Interviewer: The target is a YCII-related domain-containing protein from an Intrasporangiaceae bacterium.

Target sequence: MPHYLLSVHHGDDNALPPGVDPESVYAAVEAFNQRLVEEGSMVFAGGLMPASTARLAHRGGEVTEGPKVQADEYMGGFWVVDVPDDQAALELAKAAVATGCSWAIEVRPFQAM

Starting minibinder: SRRARRRRKLRLFRRLFRQLVRRLRRKARGRGLFFPLFMSAIIALELGRVVKDPDATEDDLVAVYRAWLRRID

This is the structural model for those sequences.
Amino acid sequence: MPHYLLSVHHGDDNALPPGVDPESVYAAVEAFNQRLVEEGSMVFAGGLMPASTARLAHRGGEVTEGPKVQADEYMGGFWVVDVPDDQAALELAKAAVATGCSWAIEVRPFQAM
Amino acid sequence: SRRARRRRKLRLFRRLFRQLVRRLRRKARGRGLFFPLFMSAIIALELGRVVKDPDATEDDLVAVYRAWLRRID
């Protein structure tokens, strides 16, 4: 089945949205993660350190402090899911949004042969 | 039977996962980051791999659980 990247973006140090109870979000995301494993959908997942920790390695060996692109929001974490199609991926993304972990979940298909 | 073993592993997975994520949440208090959200996903994946492996047992699941307890505590 195709793979999709479901990603969370934030404007600050990977903080939860304002006014959101962290304990309720943690519990909801834990249930979502359990669901993904039980359904066999989760390939991988990861949380990222803040974008302020990024580095850029340049041609010629120079390393500078990043991120590469200045933006209002940066990726803070992601799931890689294995599901039949876009509709299934969007259904999972809606479930992820419902946890309160982010205002939106970006869904991008992986390139496939 | 392998089917019965998988069912027992799944019930054990649910219990062990709940215990680990409760500990993770306590240890993550005051950090305010996505660390516990995505750490719980990695925990679920590692436990889930054992549930899916037809050759793995409930004892293998407990071994993964104990390894995580040491990392969290």

Designer: All structures and outcomes here are computed, and no experiment supports them.

Interviewer: What happens with isoleucine in place of the binder's Pro36, and methionine in place of both Phe38 and Ile42?

Designer: Computed binding goes up, and this becomes the baseline. All three lie in the binder's second helix. Ile36 still meets target Tyr26. Met38 covers target Gly46, Gly47 and Gly77 but gives up the ring's contacts with Phe78 and Trp79, while binder Met42 leaves target Phe44 and only grazes the strand beyond. Flexible methionine may suit this glycine-rich surface, but no change can be credited individually.

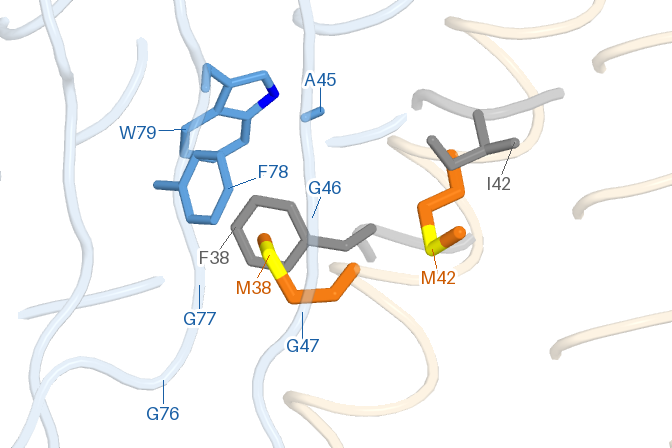
Changes to binder Phe38 and Ile42 near target Gly46, Gly47 and Gly77, with old side chains gray, new ones orange and target residues blue. Dashes in these pictures mark polar contacts in a single prediction; only those that persist from model to model count as bonds in the text.

Interviewer: And alanine in place of binder Arg14, with valine in place of both Phe34 and Lys52?

Designer: That is a large predicted loss. Arg14, in the first helix, forfeits its salt bridge to target Glu38, and Lys52 its hydrogen bond to the target's Gly40 backbone. Val34 still touches target His10 but misses Val8 and Asn14, which the ring reached. Any of these could contribute.

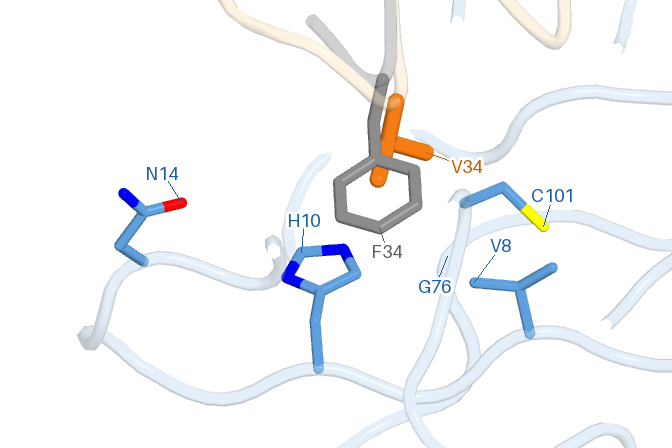
Valine in place of binder Phe34, near target Val8, His10 and Asn14.

Interviewer: What about phenylalanine in place of binder Leu37 and arginine in place of Ala41?

Designer: Computed binding goes down sharply, and the binder cannot be placed reliably. In the baseline, Leu37 nestles among target Val25, Tyr26, Val29 and Cys101, and Ala41 lies against Trp79. Larger side chains may crowd these spots.

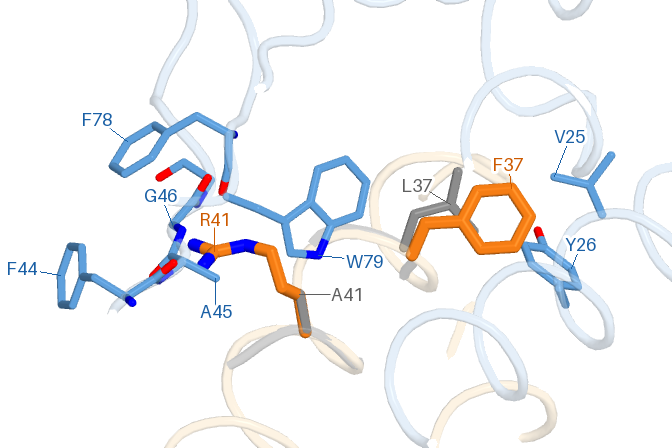
Changes to binder Leu37 and Ala41, overlaid on the baseline's pose near target Tyr26 and Trp79.

Interviewer: Suppose phenylalanine in place of Leu37 comes with proline in place of Ser40?

Designer: The design is inferior by the score. Phe37 shifts toward target Val8 and Trp79, and binder Phe34 loses Val8 and His10, suggesting the rings compete for room. Pro40 touches target Val29 but lacks serine's hydrogen bond to Asn33, and may strain the helix.

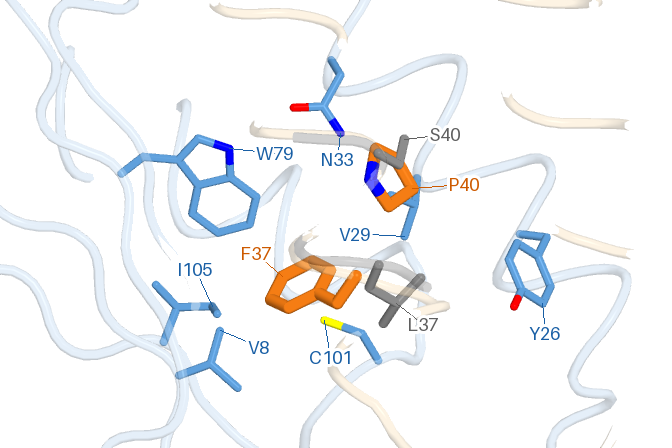
Changes to binder Leu37 and Ser40, near target Val8, Asn33 and Trp79.

Interviewer: How about lysine in place of binder Val21 and isoleucine in place of Ala41?

Designer: It is predicted to bind far more weakly, with no trustworthy placement. Val21 normally touches target Glu30, where lysine seems chemically reasonable. Both designs that enlarge Ala41 lose their pose, so space beside target Trp79 is probably tight, though neither isolates that change.

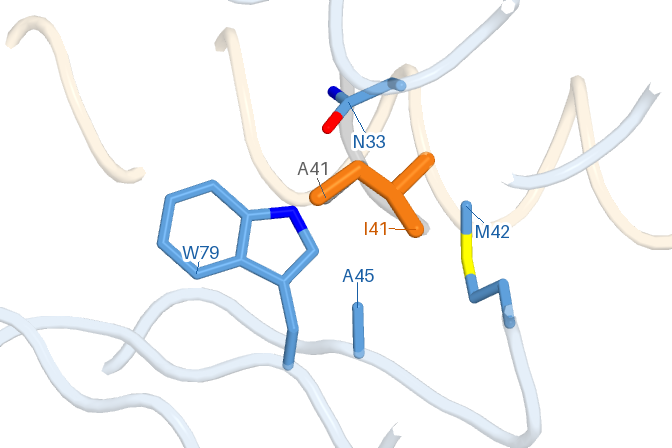
Isoleucine in place of binder Ala41, near target Asn33 and Trp79.

Interviewer: What does tyrosine in place of binder Phe34 do alone?

Designer: Computed binding holds steady, so the baseline stays. The ring keeps target Val8, His10 and Asn14, and the added hydroxyl allows a hydrogen bond to the Cys101 backbone. That bond may only repay the cost of shedding water.

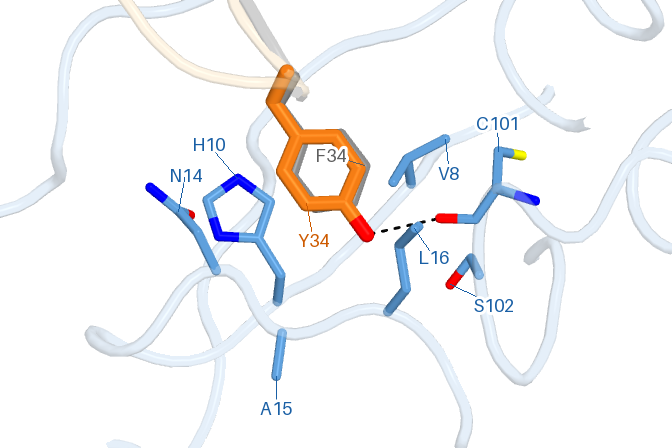
Tyrosine in place of binder Phe34, near target His10 and Cys101.

Interviewer: And phenylalanine in place of binder Leu10?

Designer: The score is about level, and Leu10 stays. Either side chain rests against target Glu38, a charged partner that presumably offers a larger hydrophobic group little extra.

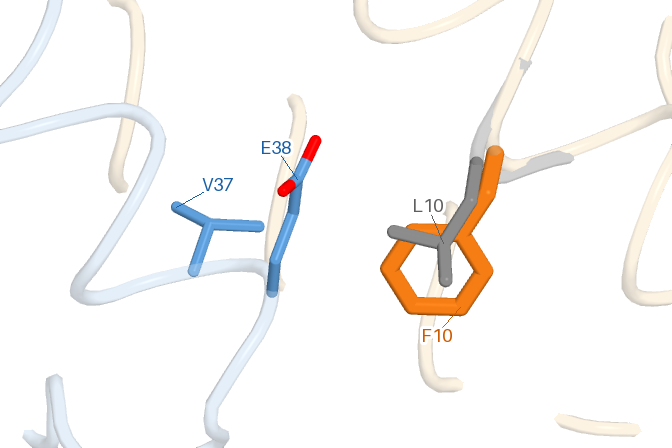
Phenylalanine in place of binder Leu10, near target Val37 and Glu38.

Interviewer: What comes of proline in place of binder Leu33?

Designer: A large predicted gain, and a new baseline. Like leucine, Pro33 touches target Leu16 and Tyr26. Next door, Phe34 adds target Ala15 and Leu16, and binder Arg25 bonds to the target's Glu23 backbone, although Ser40 loses its bond to target Asn33. Proline often suits the start of a helix, and may steady the second helix here so that its neighbours seat better.

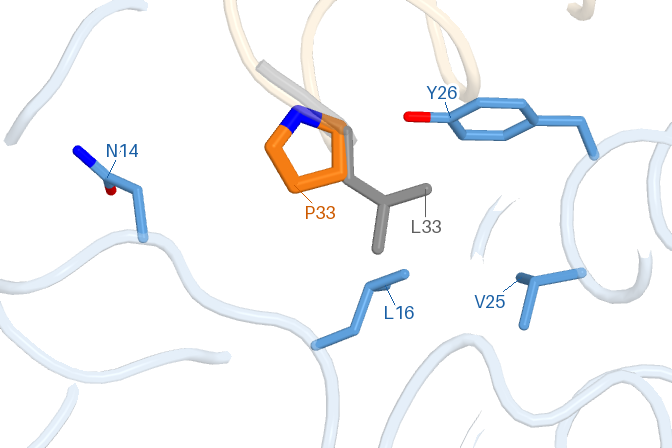
Proline in place of binder Leu33, near target Leu16 and Tyr26.

Interviewer: What about tyrosine in place of both Phe17 and Phe34 in the binder?

Designer: This is predicted to bind more tightly, and both changes enter the baseline. The rings keep their contacts. Tyr17 adds a hydrogen bond to target Asn33, and Tyr34 bonds to the backbone of target Ala15 and Cys101. Tyr34 alone was neutral earlier, which points toward Tyr17, but Pro33 has since arrived, so the credit is uncertain.

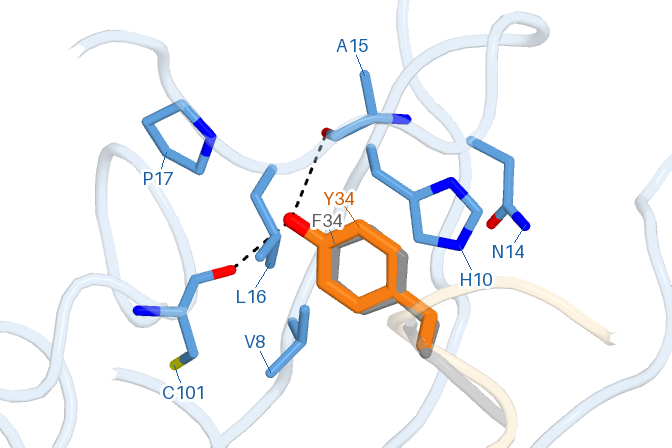
Tyrosine in place of binder Phe34, near target Ala15, Leu16 and Cys101.

Interviewer: And tryptophan in place of binder Phe13, histidine in place of Tyr17 and serine in place of Met38?

Designer: Computed binding goes down. Trp13 preserves the contacts with target Gln34 and Val37, but His17 retains only Glu30, losing the bond to Asn33. Ser38 hardly reaches the target's glycine patch. Reduced coverage at either smaller residue could be responsible.

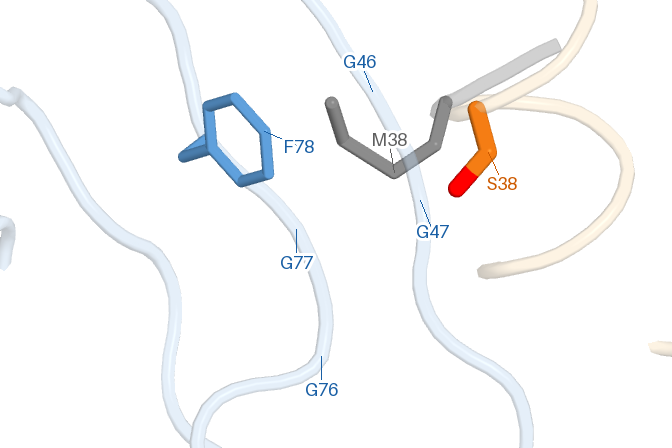
Serine in place of binder Met38, near target Gly47, Gly76 and Gly77.

Interviewer: How does the binder fare with threonine in place of Tyr34, proline in place of Ser40 and lysine in place of Leu45?

Designer: It is far inferior by the score. Thr34 bonds to target His10 but loses Val8, Ala15, Leu16 and tyrosine's backbone bonds. Pro40, like serine, makes little contact, yet may distort the helix. Lys45 still meets target Met42 and Phe44, bringing charge to a hydrophobic spot. Each is a plausible cost.

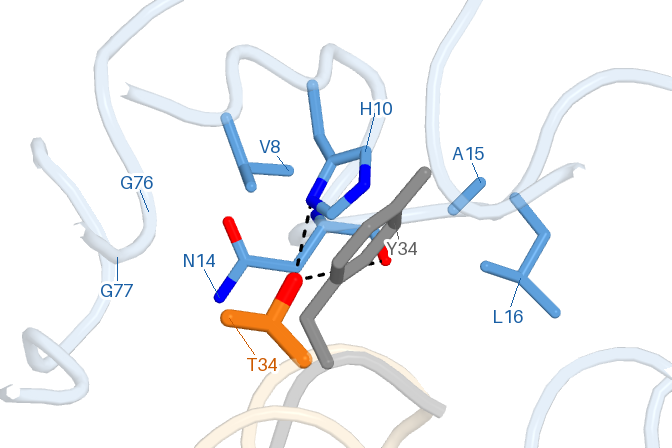
Threonine in place of binder Tyr34, near target Val8, His10 and Leu16.

Interviewer: What of histidine in place of binder Arg25, with phenylalanine in place of Tyr34?

Designer: The result is a predicted loss. His25 stays against target Tyr26 but lacks arginine's salt bridge and backbone bond to Glu23. Phe34 keeps most ring contacts without the hydroxyl's bonds. Both changes remove polar anchors, and their shares cannot be separated.

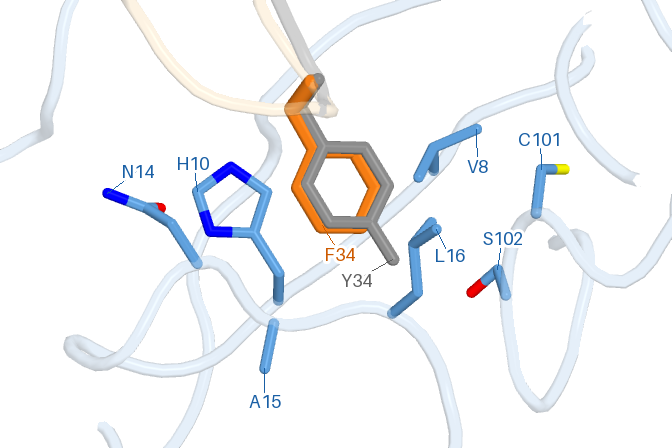
Phenylalanine in place of binder Tyr34, near target Ala15 and Cys101.

Interviewer: And asparagine in place of binder Met38, with tyrosine in place of binder Met42?

Designer: Computed binding is essentially unchanged, and the methionines stay. Asn38 covers less of the target but bonds to its Gly76 backbone, while Tyr42 keeps Gly46 and bonds to the Gly47 backbone. Glycines leave the backbone accessible, so hydrogen bonds may offset lost packing.

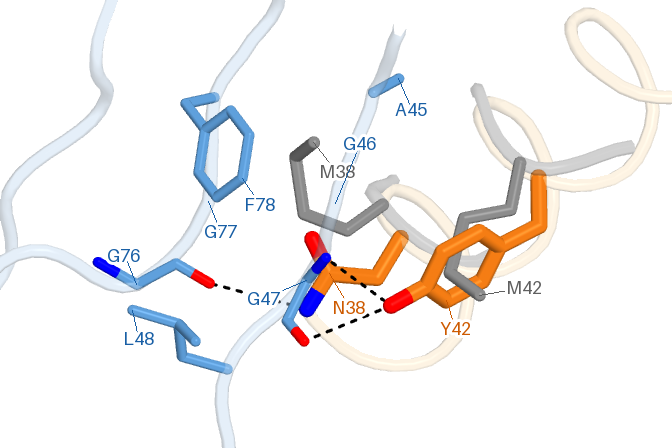
Changes to binder Met38 and Met42, near target Gly46, Gly47 and Gly76.

Interviewer: What about just tyrosine in place of Met38?

Designer: Again the score is about even, so the baseline stands. Tyr38 lies over the glycines and bonds to target His10 and the Gly77 backbone. Meanwhile binder Tyr34 loses its bond to target Ala15, and Ala41 loses Trp79, which looks like an even trade.

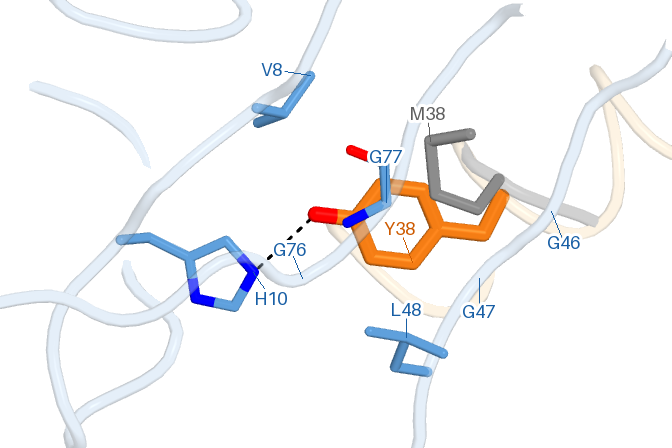
Tyrosine in place of binder Met38, near target His10 and Gly77.

Interviewer: And isoleucine in place of binder Phe13?

Designer: That design is predicted to bind more weakly. The ring lies against Gln34 and Val37 on the target's helix, whereas isoleucine only brushes them. A broad side chain seems necessary to span this gap.

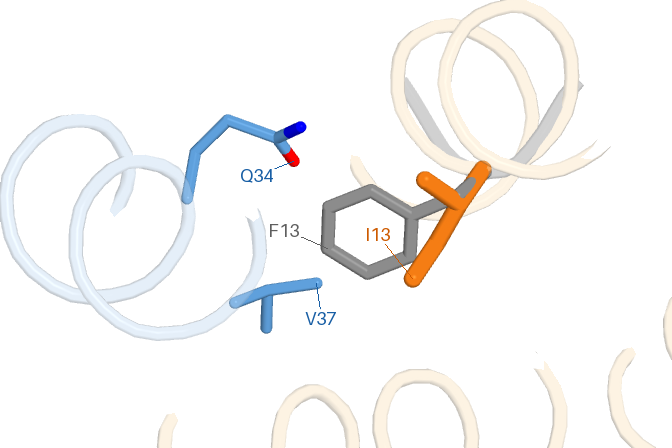
Isoleucine in place of binder Phe13, near target Gln34 and Val37.

Interviewer: What happens with alanine in place of binder Val21?

Designer: There is no clear predicted gain or loss, and Val21 stays. Alanine still touches target Glu30, so valine's extra bulk appears dispensable. Binder Arg25 swaps its backbone bond to target Glu23 for a salt bridge with Glu30.

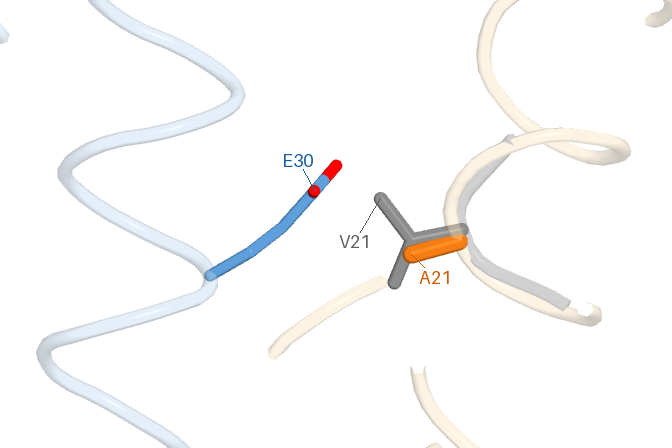
Alanine in place of binder Val21, beside target Glu30.

Interviewer: And glutamate in place of binder Tyr17, aspartate in place of Arg25 and threonine in place of Ile36?

Designer: Computed binding goes down steeply. Glu17 bonds to target Gln34, but loses Asn33 and sits near the negatively charged Glu30. Asp25 replaces a salt bridge with another like-charge pairing, at target Glu23. Thr36 still touches target Tyr26. Repulsion is the likeliest explanation, though no change is isolated.

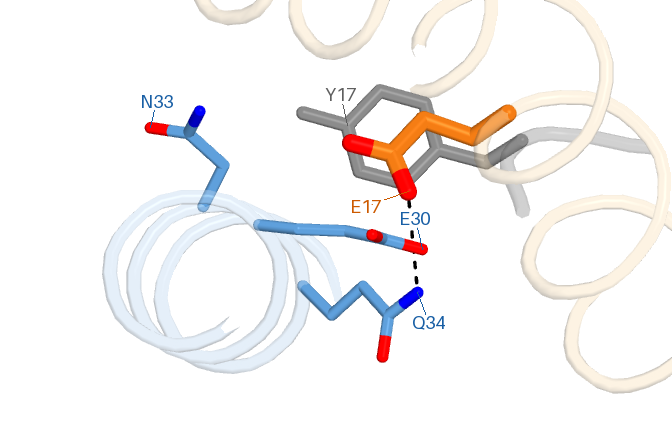
Glutamate in place of binder Tyr17, near target Glu30, Asn33 and Gln34.

Interviewer: Which design comes out best overall?

Designer: The one carrying Tyr17, Pro33, Tyr34, Ile36, Met38 and Met42. It has a confidently modelled interface and is predicted to bind far more tightly than the start.

Final sequence: SRRARRRRKLRLFRRLYRQLVRRLRRKARGRGPYFILMMSAMIALELGRVVKDPDATEDDLVAVYRAWLRRID

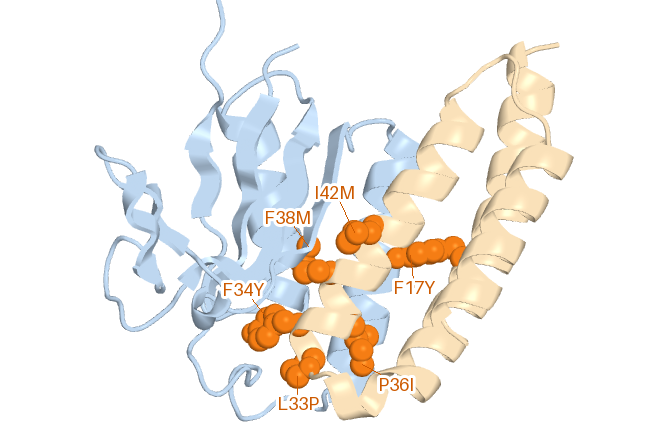
The final complex, with the target pale blue, the binder pale orange and side chains that differ from the start as orange spheres.

Interviewer: So what does this target want from a binder?

Designer: Along the binder's first helix, the predictions favor a broad ring at 13 against target Gln34 and Val37, tyrosine at 17 bonding to Asn33, and arginines at 14 and 25 facing Glu38 and Glu23. Positions 10 and 21 allow some variation.

In the second helix, they favor proline at 33, the clearest single gain, and an aromatic residue at 34 beside target His10 and Leu16. Leucine at 37 and alanine at 41 appear to fit the available space, and leucine at 45 suits target Met42 and Phe44. Position 38 accepts methionine or residues that bond to the backbone of the target's glycine patch.

Shrinking position 13 is disfavored. So, on evidence from combined changes, are small residues at 34, extra bulk at 37 or 41, proline at 40, and acidic side chains facing the target's glutamates.